# Side-chain replacements in a minibinder against dihydroorotate dehydrogenase B

The target is the electron transfer subunit of bacterial dihydroorotate dehydrogenase B.

Target sequence: MAKVISNEYIGEGMYLLKVQGKFEGSMGQFYMLRAWDKHPLLSRPISIHDIGDNYISFLYKVVGEGTKILSKLKSDDTIKLEGPYGNTFPKVEGKIALVGGGMGVAPLYLAAKTLKNVDIYMGFSKEAILLDEYRDLSDRFYVTVGKNITDILDVSEYDYIMTCGPMPMMKKIVDMARDKKTKVYVSIEKRMACGVGGCLVCTCKTKGGNKKTCLDGPVFLGDEVIFDA

Starting minibinder: MEILDLTEEEVKELVEAEGEPEWIVEDIDADVLVILNDGSKLKFENVNQITETKSFVLVYSRKEGKAAIIPAKEVFNVVVILRNRNR

The two are predicted to dock like this:
Amino acid sequence: MAKVISNEYIGEGMYLLKVQGKFEGSMGQFYMLRAWDKHPLLSRPISIHDIGDNYISFLYKVVGEGTKILSKLKSDDTIKLEGPYGNTFPKVEGKIALVGGGMGVAPLYLAAKTLKNVDIYMGFSKEAILLDEYRDLSDRFYVTVGKNITDILDVSEYDYIMTCGPMPMMKKIVDMARDKKTKVYVSIEKRMACGVGGCLVCTCKTKGGNKKTCLDGPVFLGDEVIFDA
Amino acid sequence: MEILDLTEEEVKELVEAEGEPEWIVEDIDADVLVILNDGSKLKFENVNQITETKSFVLVYSRKEGKAAIIPAKEVFNVVVILRNRNR
């Protein structure tokens, strides 16, 4: 059990949850979050947003009962955290683009803190959020609202692209990078029941067969993922 | 595209006359790139507010006291470009 520092609504339907303590984790990993006991309600897999000296933070949307309970947490309330789970974005050298759409901006904060020589691209539907939080983590920072961030991305400028967000956005980036030097890594968000590969709820289709996002992912080479039509 | 000499209050009134905006970005200090459907690009500096209404995209600079009004149907994308404050 860990103590909540803050849980703020920040726009775009998102909350920023900060939890006190020393936690392990790296860019692209997630924790299982639980603030309930007696319901058969499953823990929620939430990507690590940031890890500081005495805190961990998460960005999330209210999308169901579990995240609704999370959104009501206040300072000094307690929460159960289990993790870290999942693999990581690769720690590579070169020119890197971090491309996030909507909730996909969440795991890119720690990535921006970890990686060097990064540009950040963020796309939102109705309002721009987190501008000041992200702008000092990169050389260049591009934001669009109500439009497609991929329209301004020149994939050939980058050695690597790391992306998280809506499946159509990530598919577009993978398609744009076909036959280019650029390697694209995608982070796949799926519903999870166990977090340790014991069930099939988090299944992702790949060229190498169905994979479990909690065990084999959430980060995959973009070329290996079969995007749903 | 029209460029008008407007105060912040006049910008607010112009936007309000259009009803609920499709989206708004305010309280920024950034460069903005407007990409038109024909592929041409318009660059604006010292931008504090951008709004899309049903009729237009408005780009406002408080420092210059100027608003650019671009028909919404002609706009392909609007990009906010922010600089690292420490580099």

All structures and effects on binding described here are computed predictions, presumably reasonable ones, and none has been measured.

## E22->L and D29->E

Each variant is compared with the reference, the best design so far, which at first is the starting binder. Binder E22, in a strand, hydrogen-bonds through its backbone to target K126, while binder D29, in a loop, only grazes target R135.

For the binder in complex with the target, the E22->L, D29->E variant is predicted to be affinity-enhancing. L22 has no steady target contact, E29 still only grazes R135, and binder V25 loses its contact with target A128. These contacts do not explain the gain, and neither replacement can be credited alone. Both are carried forward.

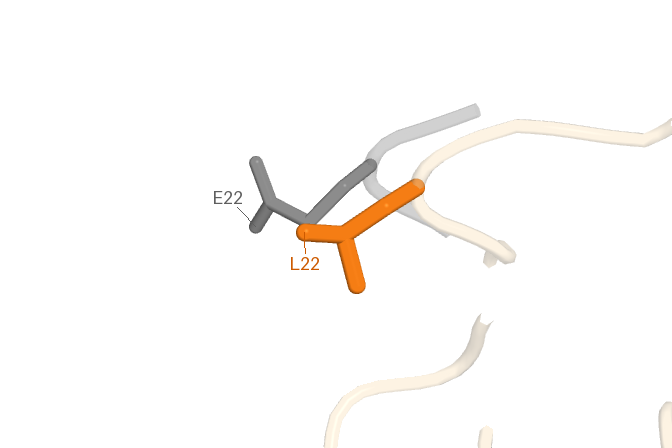
E22->L, with the old side chain in gray and the new one in orange; target residues, blue in the close-ups, are too distant to be drawn here. The close-ups each come from a single predicted structure, whose polar contacts are dashed; the text counts only contacts that most of the models share.

## V79->F

Binder V79 sits in the strand that runs along the target, where it rests against target Y142 and I152.

V79->F is expected to strengthen the complex. F79 lies against target T144, I149, D151 and I152. Elsewhere, binder L33 reaches target I152, the backbone of binder F76 hydrogen-bonds to target K147, and binder N77 bonds to target T144. The larger ring probably fills a partly hydrophobic patch that valine cannot cover, helping its neighbors settle. This variant becomes the reference.

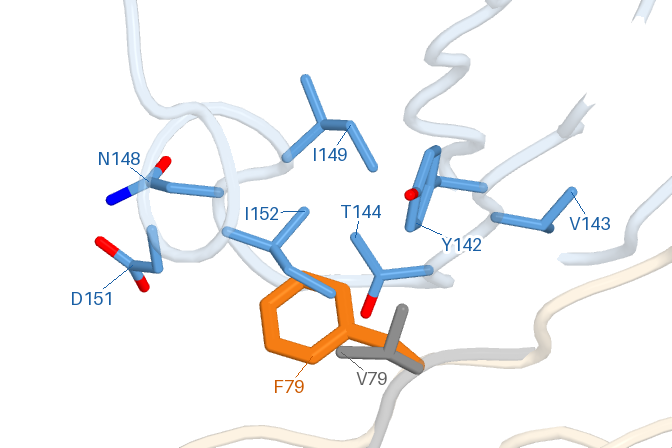
V79->F, shown with target Y142, T144, I149, D151 and I152.

## V80->F and N84->H

Binder V80 pairs backbone to backbone with target V143. Binder N84, in the loop after that strand, touches target D136 and hydrogen-bonds to the backbones of D136 and S138.

The predicted effect of V80->F with N84->H on binding is negative. F80 keeps the pairing and adds contact with target V143 and V145, but H84 only brushes the target loop region, and binder L33 leaves target I152. Losing the asparagine's hydrogen bonds is a plausible cause, although the two replacements are not separated. Neither is kept.

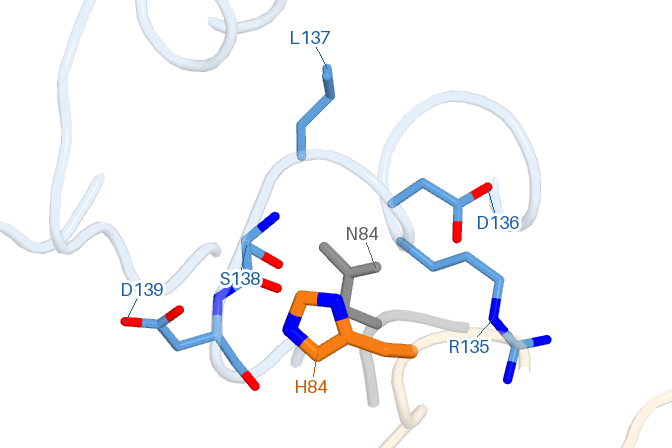
N84->H, shown with target R135, D136, L137, S138 and D139.

## N84->D

Here binder N84, with its hydrogen bonds to the backbones of target D136 and S138, is changed alone.

When N84->D is introduced into the reference, predicted binding declines sharply. The binder can no longer be placed reliably on the target. Aspartate has nearly the shape of asparagine, but it cannot donate hydrogen bonds to backbone carbonyls, and it brings a negative charge near target D136 and D139. Together with the histidine variant, this suggests a need for a compact, neutral donor. N84 stays.

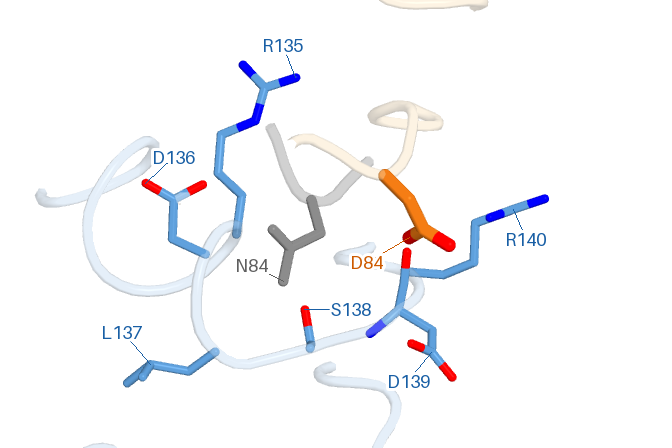
N84->D, laid onto the earlier design's pose, with target R135 through R140.

## I35->V

Binder I35 lies in another strand and makes only glancing contact with target D151.

With I35->V, the resulting binder is predicted to hold the target more tightly than the reference does. V35 has no steady target contact, and binder L33 no longer rests against target I152. The contacts give no reason for the gain, though a smaller side chain might ease packing within the binder. I35->V joins the reference.

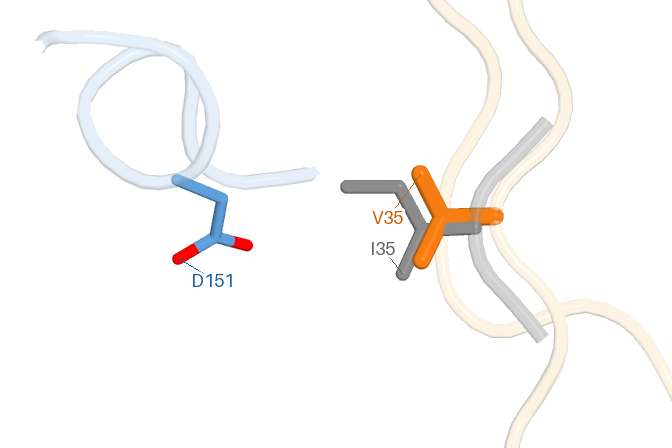
I35->V, shown with target D151.

## W23->M and F76->E

Binder W23 leans on target V145. Binder F76, at the start of the pairing strand, lies against target D151 and makes a backbone hydrogen bond to K147.

Together, W23->M and F76->E are a large predicted loss for binding. M23 still touches V145, whereas E76 loses both phenylalanine contacts and puts a negative charge beside D151. Binder E29 also loses a backbone hydrogen bond that it makes to target R135 in the reference. Charge repulsion and the missing ring may both matter, but so may the smaller residue at 23. The reference is unchanged.

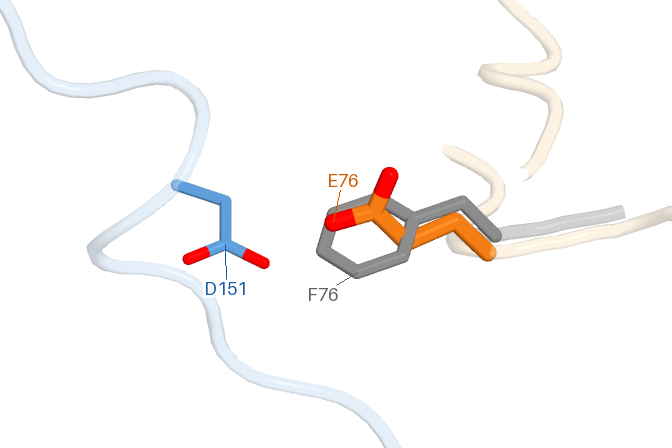
F76->E, shown with target D151.

## N77->W and V80->F

Binder N77 hydrogen-bonds to target T144, D151 and the backbone of N148, and it touches K147. Binder V80 provides the backbone pairing with target V143.

In the modelled complex, the N77->W, V80->F variant is strongly affinity-reducing. No dependable bound arrangement emerges. Tryptophan is probably too bulky for this polar niche and cannot reproduce the amide's hydrogen bonds. However, V80->F appears in both this variant and an earlier weakened one, so it may share the blame. Both replacements are dropped.

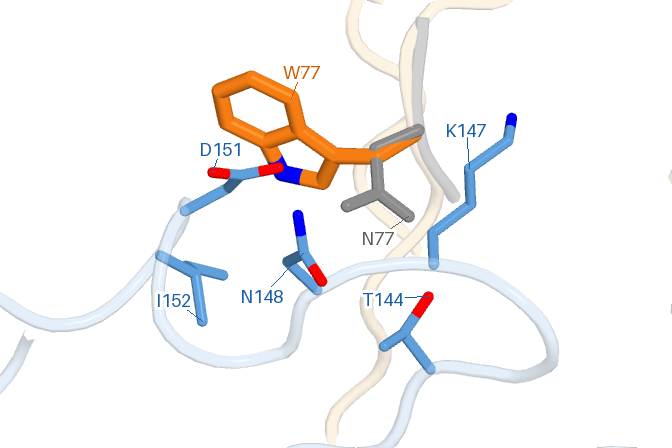
N77->W, laid onto the earlier design's pose, with target T144, K147, N148, D151 and I152.

## V75->L

Binder V75, in the loop just before the pairing strand, only skims target K147.

V75->L is expected to weaken the complex considerably. L75 skims K147 in the same way. Binder L33 and L82 gain contacts with target I152 and L131, respectively, but binder F76 loses its backbone hydrogen bond to K147. The longer side chain may shift the entry into the strand, and the added hydrophobic contacts apparently do not compensate. V75 is retained.

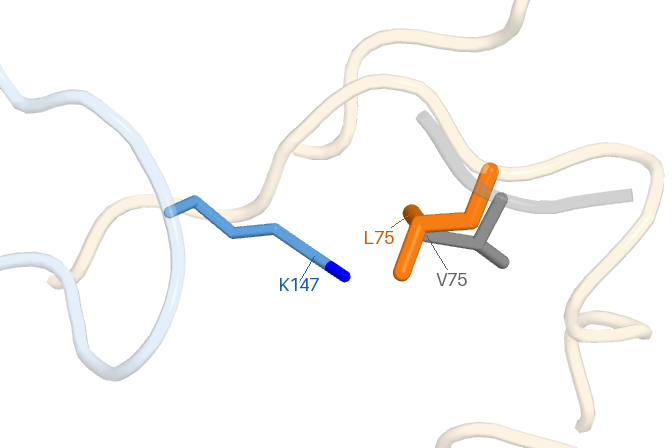
V75->L, shown with target K147.

## R87->L

Binder R87, the last residue of the chain, forms a salt bridge with target D139.

The computed effect of R87->L on binding is roughly neutral. L87 has only slight contact with target S138 and D139, while binder R85 gains a hydrogen bond to the backbone of target D132. The salt bridge seems dispensable, perhaps because a charge pair at an exposed chain end competes with water. With no clear gain, the reference keeps R87.

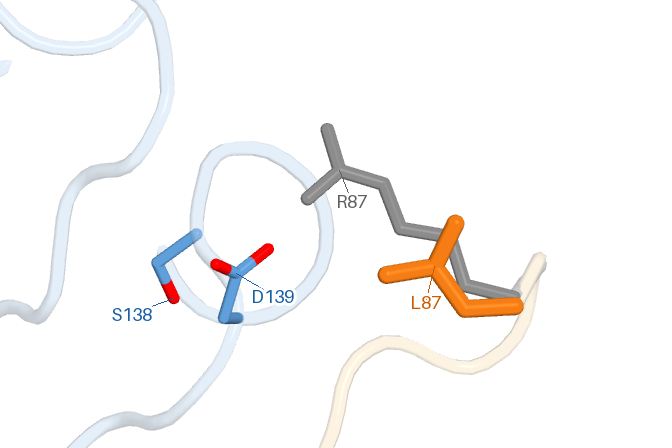
R87->L, shown with target S138 and D139.

## E16->K and F76->K

Binder E16 is in a helix and has no steady contact with the target. Binder F76 touches target D151 and bonds through its backbone to K147.

When E16->K and F76->K enter the reference, modelled binding falls steeply. K16 remains out of contact, and K76 only grazes K147 and D151, although binder E52 gains a salt bridge with target K147. Variants with either charge at 76 fare badly, which suggests that the ring matters more than charge matching. Each includes a second replacement, so this remains an inference. Neither lysine is carried forward.

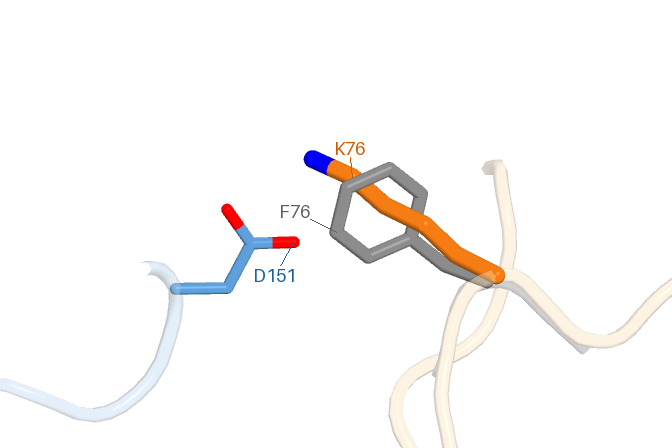
F76->K, shown with target D151.

## V78->H

Binder V78, within the pairing strand, makes a backbone hydrogen bond to target T144.

The V78->H variant is predicted to be a much looser binder than the reference. Its position on the target is too uncertain for contacts to be read. Although the original contact uses the backbone, the side chain can still matter: valine favors a strand conformation, and a larger, polar histidine may disturb the local packing that presents that backbone. V78 stays.

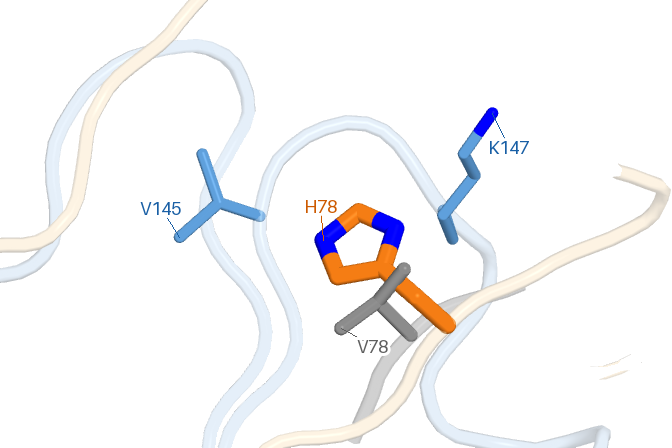
V78->H, laid beside target V145 and K147.

## F79->M and R83->E

Binder F79 covers target T144, I149, D151 and I152. Binder R83, at the end of the strand, makes a backbone hydrogen bond to target R135 and lies against R140 despite their like charges.

F79->M with R83->E is a major loss for predicted binding. M79 touches only target Y142 and I152, much as valine did, and E83 keeps the backbone bond but leaves R140. Binder W23 and I24 gain contacts around target K126, while binder E29 and F76 lose their backbone hydrogen bonds. Poorer coverage at 79 fits the earlier benefit of phenylalanine, but either replacement could be responsible. Both are discarded.

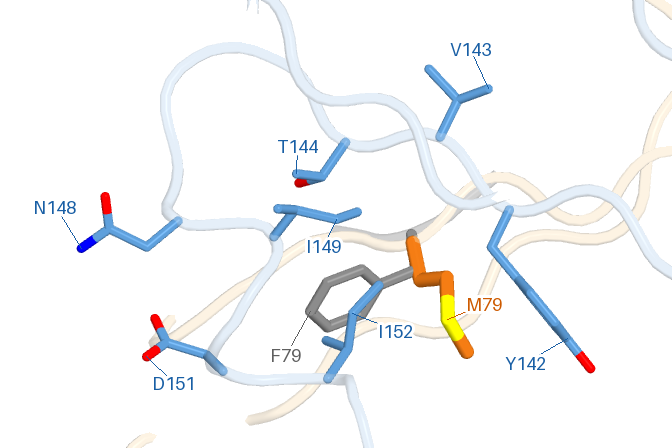
F79->M, shown with target Y142, T144, I149, D151 and I152.

## R83->D

This variant changes only binder R83, which rests against target R140 and bonds through its backbone to R135.

For the bound complex, R83->D is computed to be a strongly affinity-reducing change. D83 hardly reaches target D139 and R140, and the backbone bond is gone. Binder N84 trades its contacts with target D136 for backbone bonds to R135 and D139, and binder R85 stops resting on target D132. Neither acid tried at 83 holds on to R140, so arginine's long side chain, and perhaps its charge near the target's aspartates, appears to outweigh the repulsion. R83 is kept.

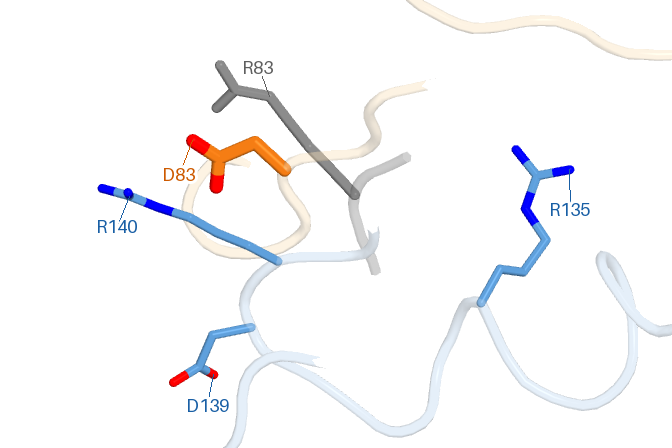
R83->D, shown with target R135, D139 and R140.

## R87->Y

The terminal binder residue R87, salt-bridged to target D139, now becomes aromatic.

R87->Y is expected to leave the complex far weaker. Y87 nevertheless touches and hydrogen-bonds to D139, and binder R85 gains a bond to the backbone of target D132. The lost salt bridge is an insufficient explanation, because leucine loses it at no clear cost. The contacts leave this result unexplained, and the replacement is not adopted.

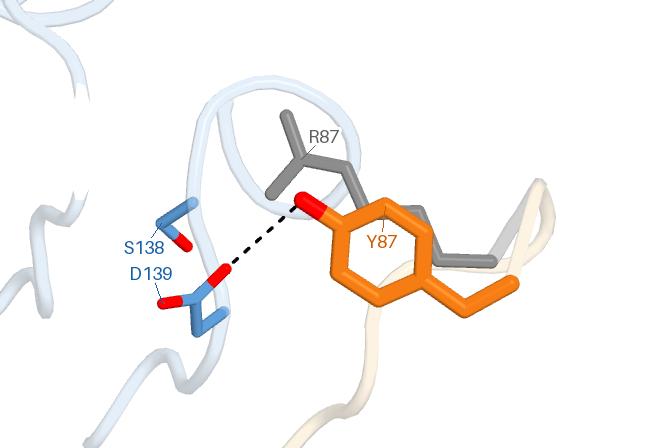
R87->Y, shown with target S138 and D139.

## I28->Q and R85->E

Binder I28, in a loop, rests against target L131. Binder R85 lies along target D132, R135 and D136, forming salt bridges with both aspartates and a backbone hydrogen bond to D136.

The effect of I28->Q with R85->E on predicted binding is strongly negative. No trustworthy placement of the binder is found. Glutamate would turn two attractions into repulsions, and glutamine would put a polar group against a leucine. Either could account for the decline, and the reference takes neither.

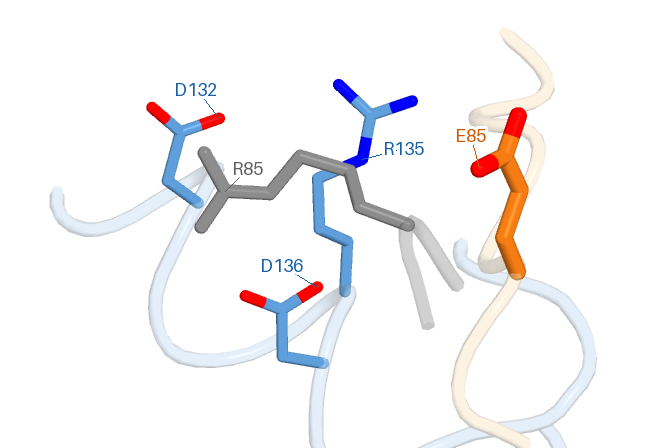
R85->E, laid onto the earlier design's pose, with target D132, R135 and D136.

## L33->V

Binder L33, in the same strand as V35, only just reaches target I152.

When L33->V is introduced, binding is predicted to decline markedly. V33 has no steady target contact, while binder R85 gains a hydrogen bond to the backbone of target D132. So faint a lost contact hardly explains the drop, and leucine may instead support the binder's own packing. L33 remains.

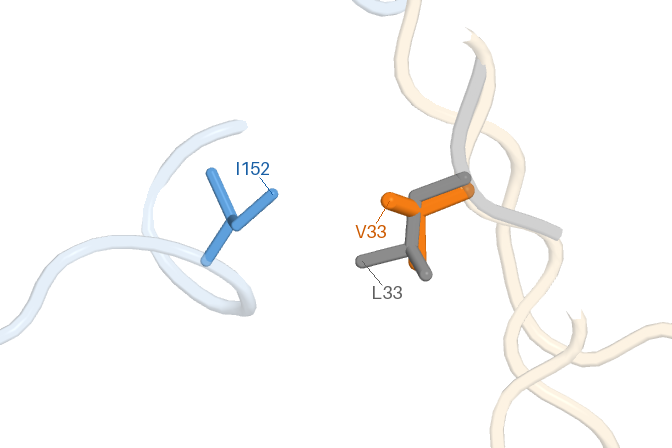
L33->V, shown with target I152.

## The best design

The best design carries E22->L, D29->E, I35->V and V79->F. It is predicted to bind far better than the starting binder, with a confidently modelled interface.

Final sequence: MEILDLTEEEVKELVEAEGEPLWIVEDIEADVLVVLNDGSKLKFENVNQITETKSFVLVYSRKEGKAAIIPAKEVFNVFVILRNRNR

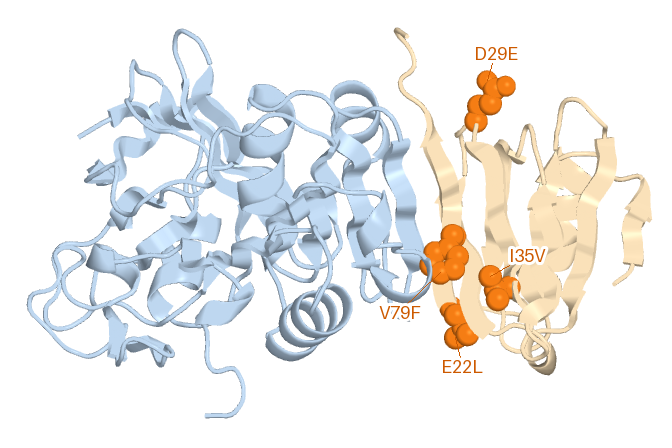
The whole final complex, with the target in pale blue, the binder in pale orange and the side chains that differ from the start as orange spheres.

## What this target wants from a binder

The predictions favor a binder strand, residues 76 to 83, laid along target F141 to T144, with backbone hydrogen bonds from binder V78, V80 and L82. Phenylalanine at 79 is the best-supported improvement, covering the patch around target I149 and I152. Valine is preferred to histidine at 78. With less certainty, the predictions also favor an aromatic ring at 76, a small hydrogen-bonding amide at 77 and valine at 80. Binder W23, I28 and I81 add hydrophobic contact with target V145, L131 and Y142, respectively.

At the strand's far end, the favored residues are arginine at 83, a neutral asparagine at 84 and probably arginine at 85, facing target D132 and D136. Acidic side chains at these positions are best avoided, as every variant carrying one is predicted to bind far worse. Position 87 accepts arginine or leucine, but tyrosine is disfavored.

Residues with little target contact also need care: the predictions favor valine at 35 and 75 and leucine at 33, where even conservative replacements change the outcome.